# Tuning a nanobody against a flavin reductase family protein

Target, a flavin reductase family protein from Pyrodictiaceae: MVYTRVAQENLYKLFHPRPVYIVAAGTPEKHSFMAIAWLSPLSEDPPRIMAAFGKESFTYQLIKEHGVFSVNILDVKEYEFIFKAGTVSGKDVDKEKLLGAKLVYTDTGAPRLEKPEPIAWVEAKVFKILDDVAEDVDLVIADILAAYAKPKLFNERYGWVLKEARIPLHVSGRVFTTISGFYMARG

Starting nanobody: QVQLVETGGGLVQPGGSLRLSCTASGFTFSNYWMNWVRQAPGKGLEWLSRISQSGKYIKYADSVKGRFTISRDNAKNTLYLQMNSLQPDDTAVYFCARGPFADSFSPFDLDSWGQGTQVTVSS

Structure prediction before any mutation:
């Protein structure tokens, strides 16, 4: 008996650690941001991402209402901010003030993080929402309209400069990690 | 300080009913999914049910579906479990557990637990 059966409530942990991002949406008058780990590239042509949002998430309500949002990539040093962003609702509090964050507004009208300063940020536009694939989440497919990265941290030939860009990975609960090494295939 | 306190357990005859309550404090109750979990003597934890922040989305484990009903009262910061048609194999400690948060990046993380209430079903 080499394997043990994994209980349903722990199945997601088999697919962590995963990169974790901050998504922001809304207007100066009504806005929010949240942490998300269930976000992935979907296609290169057209450039798209897919993301699972809780059906009752306030940030997700703003995404549905406005049709645009940002994805913000932070350094793992911001793990406390990332955790708090995922545990405080913007519905009843000003998360910007409570968490010491600063938002600025892009050409699409969507907010993005200025503080904590992201190492990259992405402008996204909702393409399609699948609301009938799960009981707890909706699947959002979004076009990538534009993306920006710090030039010393992101090499367009190789991607992230992993010694400098410490991508936050969510493990479970309060636990975060980052990449500590790399391997290069030679064949 | 996050606190979850279960009440309503006790001894009941087979076929009987109990209603469990879980009173929450130290956090914004309405921002979290809430769960019931049990542990029978000598057994592992068994997840029973969850309810969304608004109460609109509810799921049950097959073992209790049709017999148990989860509900919440956000004005009273209280989670409920109505248990009907109880049988001896429902004997367990019943726990209330918090999670996930509304804007959570991780579904089904149960990050805070009550101390539990004993339910015993016997003749």
């Amino acid at each position: 008996m080499v394997y043990t059966r994994v209980a349903q409530e722990n199945l997601y942990k088999l697919f962590h650690p995963r990169p974790v991002y901050i998504v922001a949406a809304g207007t100066p008058e009504k806005h929010s941001f949240m942490a998300i780990a269930w976000l992935s590239p979907l296609s290169e042509d057209p450039p798209r991402i897919m993301a699972a949002f809780g059906k009752e998430s306030f940030t997700y309500q703003l995404i549905k209402e406005h049709g645009v949002f940002s994805v913000n990539i932070l350094d793992v040093k911001e793990y406390e901010f990332i955790f708090k962003a995922g545990t405080v609702s913007g519905k009843d509090v000003d998360k910007e003030k409570l968490l010491g964050a600063k938002l600025v507004y892009t050409d699409t009208g969507a907010p993005r993080l200025e503080k904590p300063e992201p190492i990259a940020w992405v402008e996204a536009k909702v393409f399609k929402i699948l609301d009938d694939v799960a009981e707890d989440v909706d699947l959002v497919i979004a076009d990538i309209l534009a993306a920006y990265a710090k030039p010393k941290l992101f090499n367009e030939r190789y991607g992230w400069v992993l010694k400098e860009a410490r991508i936050p990975l969510h493990v479970s609960g309060r636990v975060f990690t980052t990449i500590s090494g790399f391997y290069m295939a030679r064949g | 300080q996050v606190q979850l306190v279960e009440t309503g357990g006790g001894l009941v005859q087979p076929g009987g009913s109990l209603r469990l309550s879980c009173t929450a404090s130290g956090f914004t109750f309405s921002n979290y999914w809430m769960n019931w979990v049990r542990q029978a003597p000598g057994k592992g934890l068994e997840w029973l049910s969850r309810i969304s922040q608004s109460g609109k989305y509810i799921k049950y484990a097959d073992s209790v579906k049709g017999r148990f009903t989860i509900s919440r009262d956000n004005a009273k910061n209280t989670l409920y479990l109505q248990m009907n048609s109880l049988q001896p194999d429902d004997t367990a400690v019943y726990f209330c557990a918090r999670g996930p948060f509304a804007d959570s990046f991780s579904p089904f993380d149960l990050d805070s637990w009550g101390q539990g209430t004993q339910v015993t079903v016997s003749s």

At the site, the binder's CDR2 meets target Lys55 and Glu56. Its CDR3 reaches target Ser57 to Thr59, Gly86 to Ser89, and a largely hydrophobic patch around Val20, Ala35 and His170. Numbering is sequential along each chain.

All structures and outcomes here are predicted rather than measured. Each mutant is made from, and compared with, the best design so far.

## 1. P100L + F101I

In CDR3, Pro100 has no stable contact, while Phe101 lies against target Gly86 to Ser89. What do these swaps do to binding?

Result: They improve predicted binding, and both carry forward. Leu100 packs against target Phe83, Thr87 and Gly173, while Ile101 only grazes the surface. Binder Tyr32 and Ala102 gain hydrogen bonds to the target backbone, though Asp103 loses its bond to target Phe58. Leucine's hydrophobic packing may help, but neither swap is isolated.

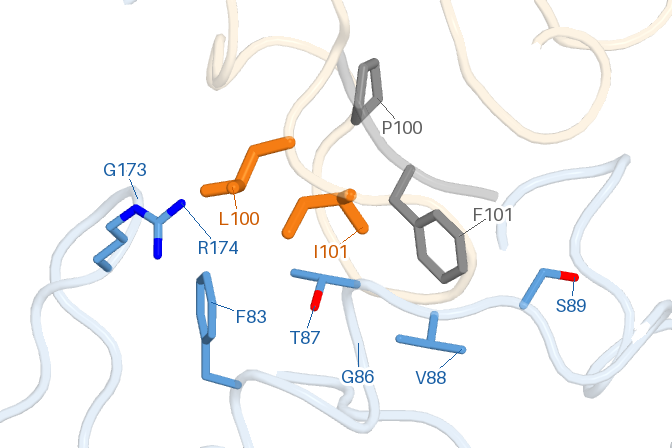
P100L + F101I near target Phe83, Thr87 and Gly173, with old side chains gray, new ones orange and target residues blue. Here and below, any dashes link polar atoms that lie close in one sampled model; only those that persist from model to model count as bonds in the text.

## 2. D109T

CDR3 Asp109 hydrogen-bonds to target Tyr12 and the Gly173 backbone. Does D109T weaken or strengthen binding?

Result: It weakens predicted binding, so Asp109 stays. Threonine still touches Gly173 but loses the hydrogen bonds, probably because its hydroxyl cannot match the carboxylate's reach.

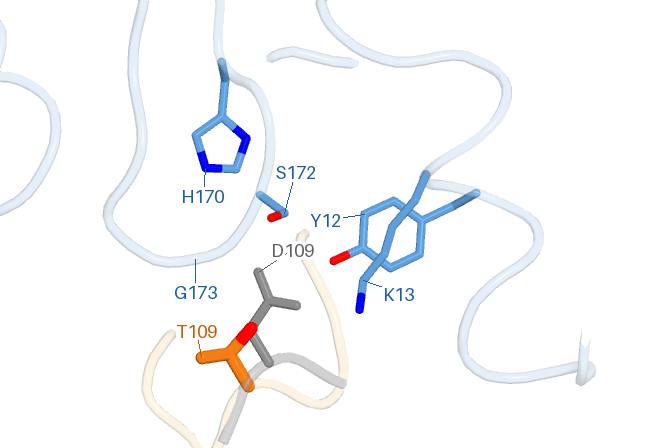
D109T near target Tyr12 and Gly173.

## 3. I101V

CDR3 Ile101 brushes target Gly86 and Thr87. How does I101V alter recognition of the target?

Result: Predicted recognition improves, and Val101 carries forward. Valine skims only Gly86, while binder Ser106 gains contact with target Tyr12. The loop may settle differently, but valine's own contacts do not explain the gain.

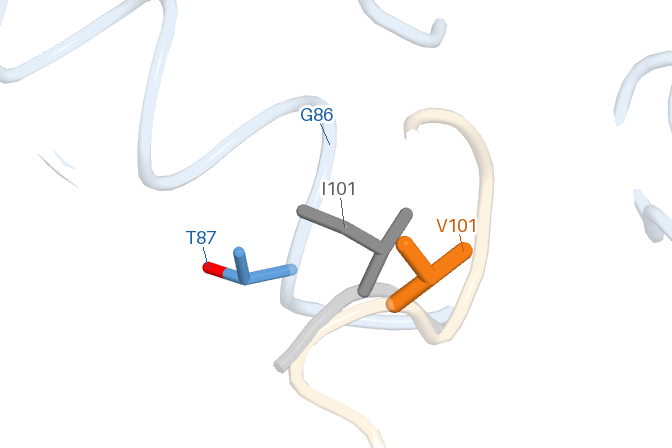
I101V beside target Gly86 and Thr87.

## 4. G99D + D103E

In CDR3, Gly99 has no stable contact. Asp103 hydrogen-bonds to target Ser57, Thr59 and Gly86 and forms a salt bridge with Lys95. If we make these swaps, do we lose affinity?

Result: Yes, predicted affinity falls, and the pair is dropped. Glu103 loses the Thr59 bond and the salt bridge, binder Ser104 leaves target Ala35, and Asp99 finds no target partner. Either replacing a flexible glycine or lengthening the acid could displace the loop.

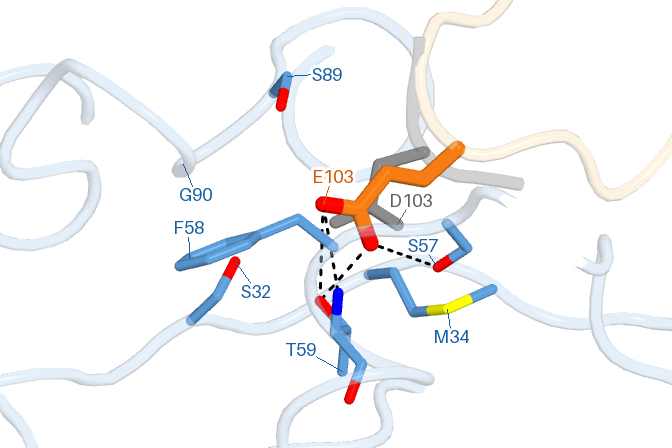
D103E near target Met34, Ser57 and Thr59.

## 5. A102D + S106N

In CDR3, Ala102 rests against target Thr87 to Ser89, and Ser106 against target Tyr12. For binding, is this mutant an upgrade or a downgrade?

Result: A predicted downgrade, so neither swap stays. Asn106 adds a hydrogen bond to Tyr12, but Asp102 shifts to target Met34 and Ser57, and binder Asp103 loses its salt bridge. The adjacent acids may compete for the same polar site.

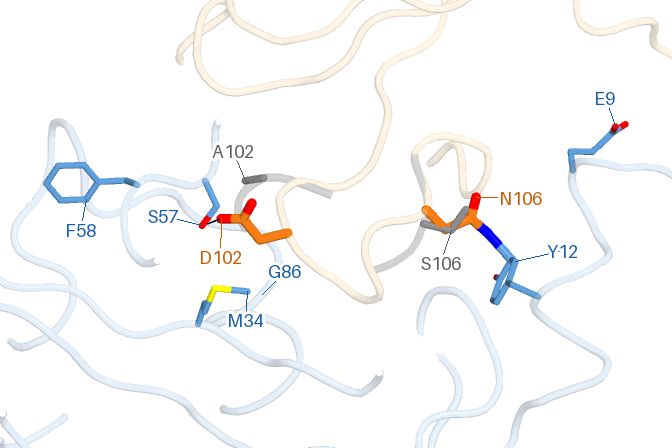
A102D + S106N near target Tyr12, Met34 and Ser57, with the old binder overlaid on the new pose.

## 6. Y57E

CDR2 Tyr57 lies against target Lys55 and Glu56. What does Y57E do to binding?

Result: It greatly impairs predicted binding, so tyrosine stays. Glu57 still touches Lys55 but brings a negative charge close to Glu56. Repulsion and loss of the ring's packing surface probably both contribute.

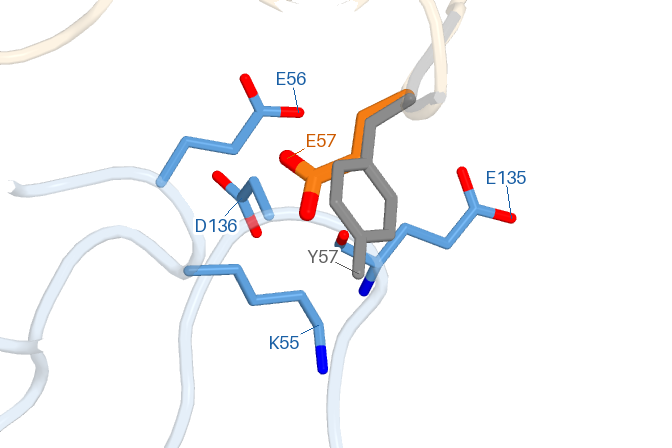
Y57E near target Lys55 and Glu56.

## 7. L100A + S104I + F108G

In CDR3, Leu100 contacts target Phe83, Thr87 and Gly173, Ser104 hydrogen-bonds to the target's Ala35 backbone, and Phe108 touches target Glu9. Do these swaps weaken or strengthen binding?

Result: They sharply weaken predicted binding and are dropped. No reliable bound structure emerges. Alanine offers less packing surface and isoleucine lacks serine's hydroxyl, but the cause remains uncertain.

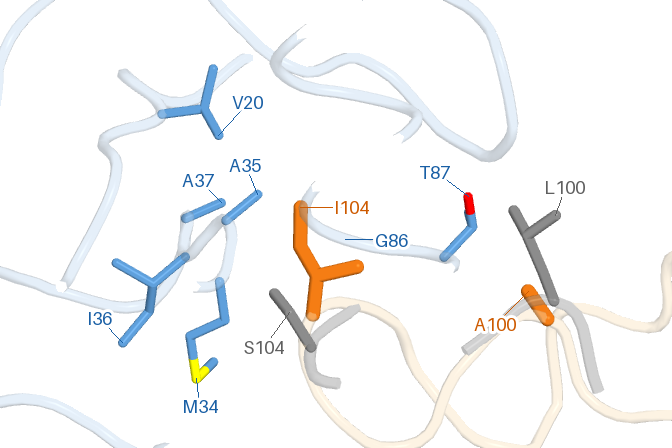
L100A + S104I with target Met34, Ala35 and Thr87.

## 8. Y32I + S52T + S104Y

CDR1 Tyr32, CDR2 Ser52 and CDR3 Ser104 hydrogen-bond to target Thr87, Glu56 and Ala35, respectively. How do these swaps alter recognition?

Result: Predicted recognition becomes much worse, and none is kept. The binder cannot be placed with confidence. As in mutant 7, a bulky residue replaces Ser104, suggesting limited room there, though neither mutant isolates that change.

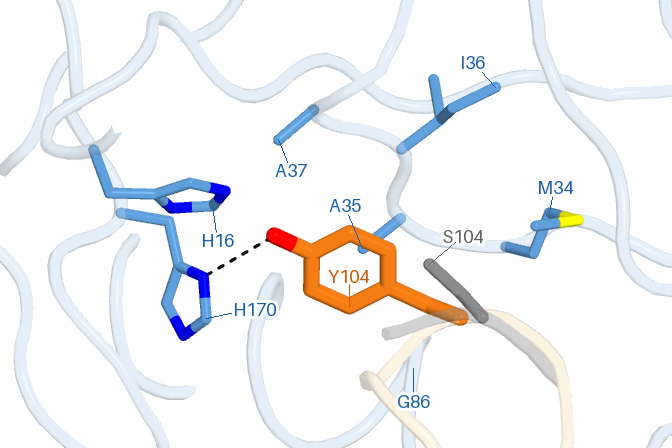
S104Y near target Met34, Ala35 and Gly86.

## 9. V101F + D103E + F108G

In CDR3, Val101 grazes target Gly86, Asp103 engages target Ser57, Thr59 and Lys95, and Phe108 touches target Glu9. If we make these swaps, do we lose affinity?

Result: No, predicted affinity rises, and all three carry forward. Phe101 covers target Phe83, Gly86, Thr87 and Gly173. Glu103 keeps those polar partners and adds hydrogen bonds to the target backbone at Phe58 and Thr59. Gly108 makes no lasting contact.

D103E also appears in the poorer mutant 4, and Phe101 was replaced in mutant 1. Their value seems to depend on the surrounding loop, which glycine may help to adjust.

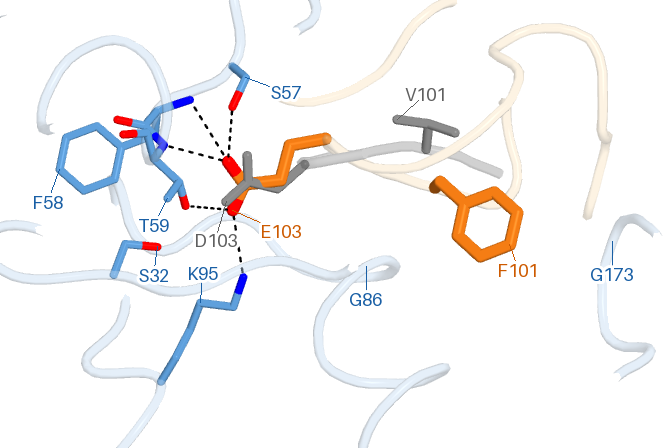
V101F + D103E near target Ser57, Thr59, Gly86 and Lys95.

## 10. S52M + S54K + F105L

CDR2 Ser52 and Ser54 hydrogen-bond to target Glu56, and CDR3 Phe105 sits against target Val20, Ala35, Ala37 and His170. Is this mutant an upgrade or a downgrade?

Result: A large predicted downgrade, so it is dropped. Met52 and Lys54 touch Glu56 without side-chain hydrogen bonds. Leu105 gains target Ile36 but loses Val20 and Ala37. Both the polar and the hydrophobic losses may matter.

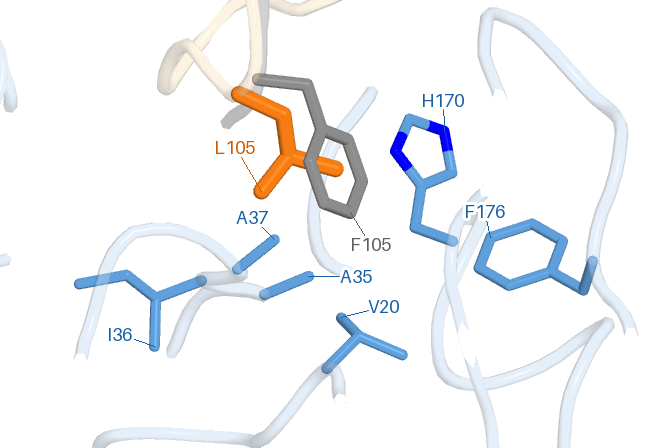
F105L near target Val20, Ala35 and His170.

## 11. N31D + I58T + G99N

CDR1 Asn31 hydrogen-bonds to target Lys91 and Asp92, while CDR2 Ile58 and CDR3 Gly99 lack stable contacts. What do these swaps do to binding?

Result: They have little predicted effect and are not kept. Asp31 forms a salt bridge with Lys91 but approaches Asp92, so attraction and repulsion may cancel. Thr58 just brushes target Glu135, and Asn99 stays unengaged.

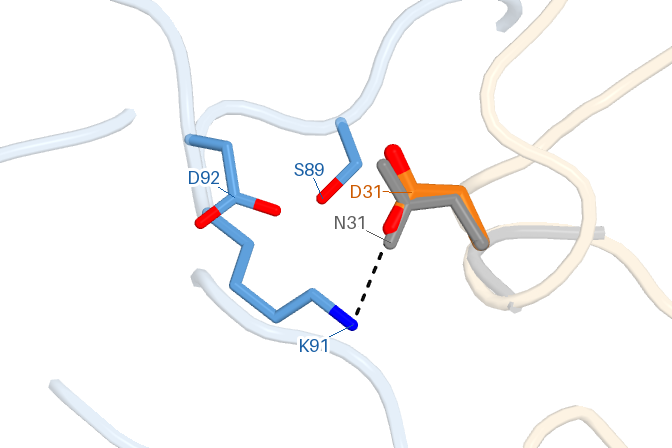
N31D near target Ser89, Lys91 and Asp92.

## 12. S52N + Y57F + A102S

In CDR2, Ser52 hydrogen-bonds to target Glu56, and Tyr57 contacts target Lys55, Glu56 and Glu135. CDR3 Ala102 bonds backbone to backbone with target Gly86. Do these swaps weaken or strengthen binding?

Result: They greatly weaken predicted binding and are dropped. Asn52 retains its bond, but Phe57 leaves Lys55 and Glu56, and Ser102 bonds instead to target Thr87 and Ser89. Binder Gln53 loses its bond to Glu56, and Glu103 its salt bridge. Even conservative swaps can apparently unsettle neighbouring contacts.

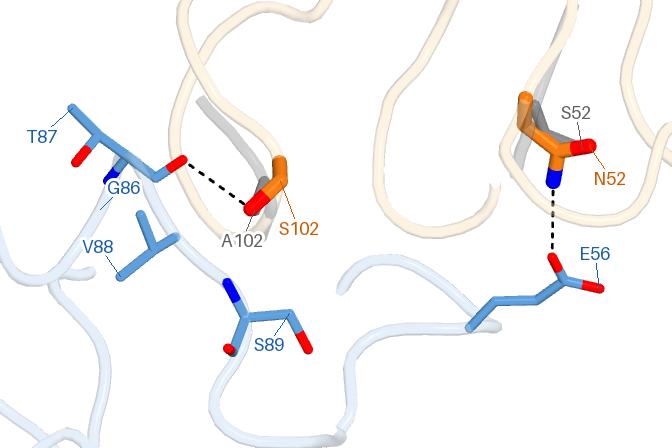
S52N + A102S near target Glu56, Gly86 and Thr87.

## 13. N31D

CDR1 Asn31 touches target Ser89 and hydrogen-bonds to Lys91 and Asp92. How does N31D alone alter recognition?

Result: Predicted recognition is essentially unchanged, and Asn31 stays. Aspartate again pairs with Lys91 while sitting near Asp92, supporting the idea that a nearby like charge offsets the salt bridge.

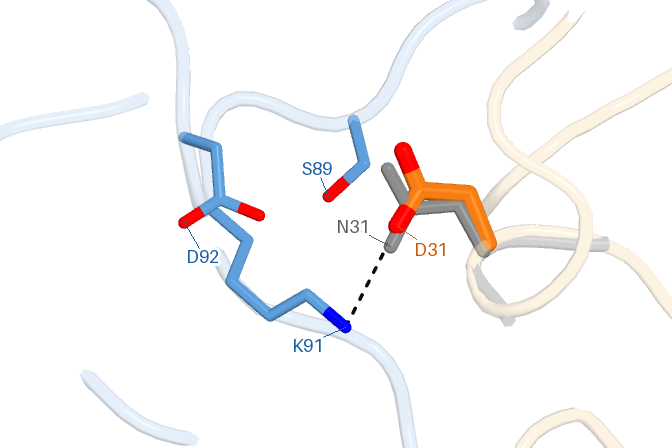
N31D beside target Ser89, Lys91 and Asp92.

## 14. L100N + D109L

In CDR3, Leu100 packs against target Phe83, Gly173 and Arg174, and Asp109 hydrogen-bonds to target Tyr12 and Gly173. If we make these swaps, do we lose affinity?

Result: Yes, predicted affinity falls steeply, and both are dropped. There is no trustworthy pose to inspect. Plausibly, asparagine suits the hydrophobic contact poorly, while leucine cannot supply aspartate's hydrogen bonds.

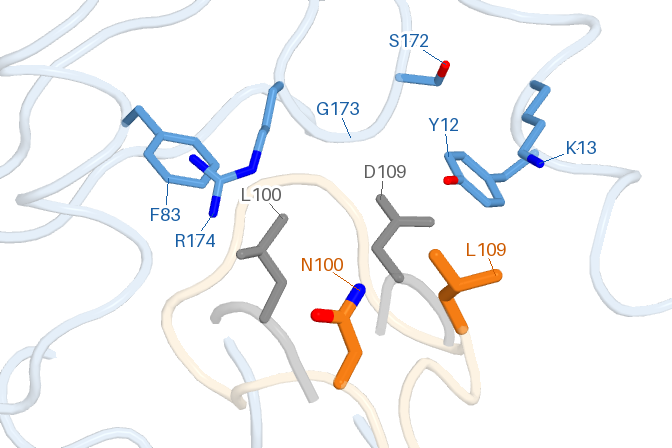
L100N + D109L near target Tyr12, Phe83 and Gly173.

## 15. T28V

CDR1 Thr28 lightly touches target Asp92. Is T28V an upgrade or a downgrade?

Result: Neither; it is a predicted sideways move, and threonine stays. The similarly sized valine makes the same glancing contact, suggesting that the hydroxyl contributes little.

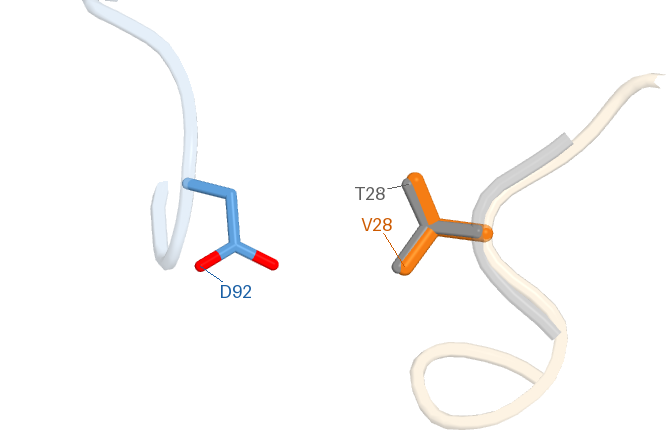
T28V beside target Asp92.

## What this target wants

The best design overall is mutant 9: QVQLVETGGGLVQPGGSLRLSCTASGFTFSNYWMNWVRQAPGKGLEWLSRISQSGKYIKYADSVKGRFTISRDNAKNTLYLQMNSLQPDDTAVYFCARGLFAESFSPGDLDSWGQGTQVTVSS

It differs from the start by P100L + D103E + F108G, with position 101 back at phenylalanine. Its predicted binding is far better than the starting design's, with moderate confidence in the interface.

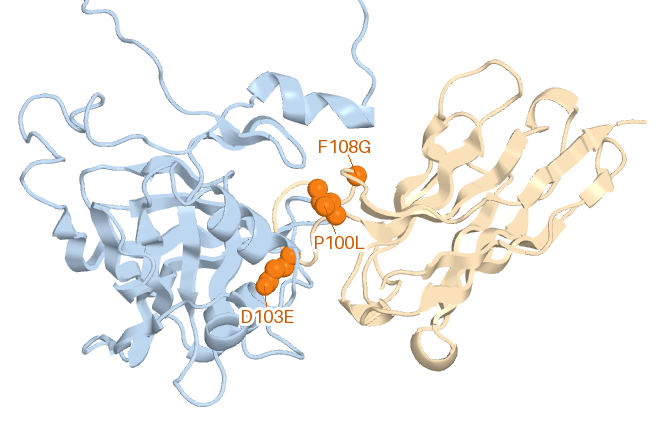
The final complex, with the target pale blue, the binder pale orange and side chains that differ from the start as orange spheres.

The predictions favor hydrophobic CDR3 side chains: Leu100 and Phe101 against target Phe83 and Gly173, and Phe105 against target Val20 and His170. They also favor well-placed acids, with Asp109 bonding to target Tyr12 and Gly173, and Glu103 reaching target Ser57, Thr59 and Lys95. Support for Glu103 comes only alongside Phe101 and Gly108.

Small residues appear preferable at binder positions 102 and 104. In CDR2, the favored arrangement surrounds target Glu56 with Ser52, Ser54 and Tyr57. Binder positions 28 and 31 tolerate the swaps tried without benefit.

The clearest swaps to avoid are Y57E and D109T. Combined swaps also caution against bulk at binder positions 52 and 104, an acid at 102, and a small or polar residue at 100.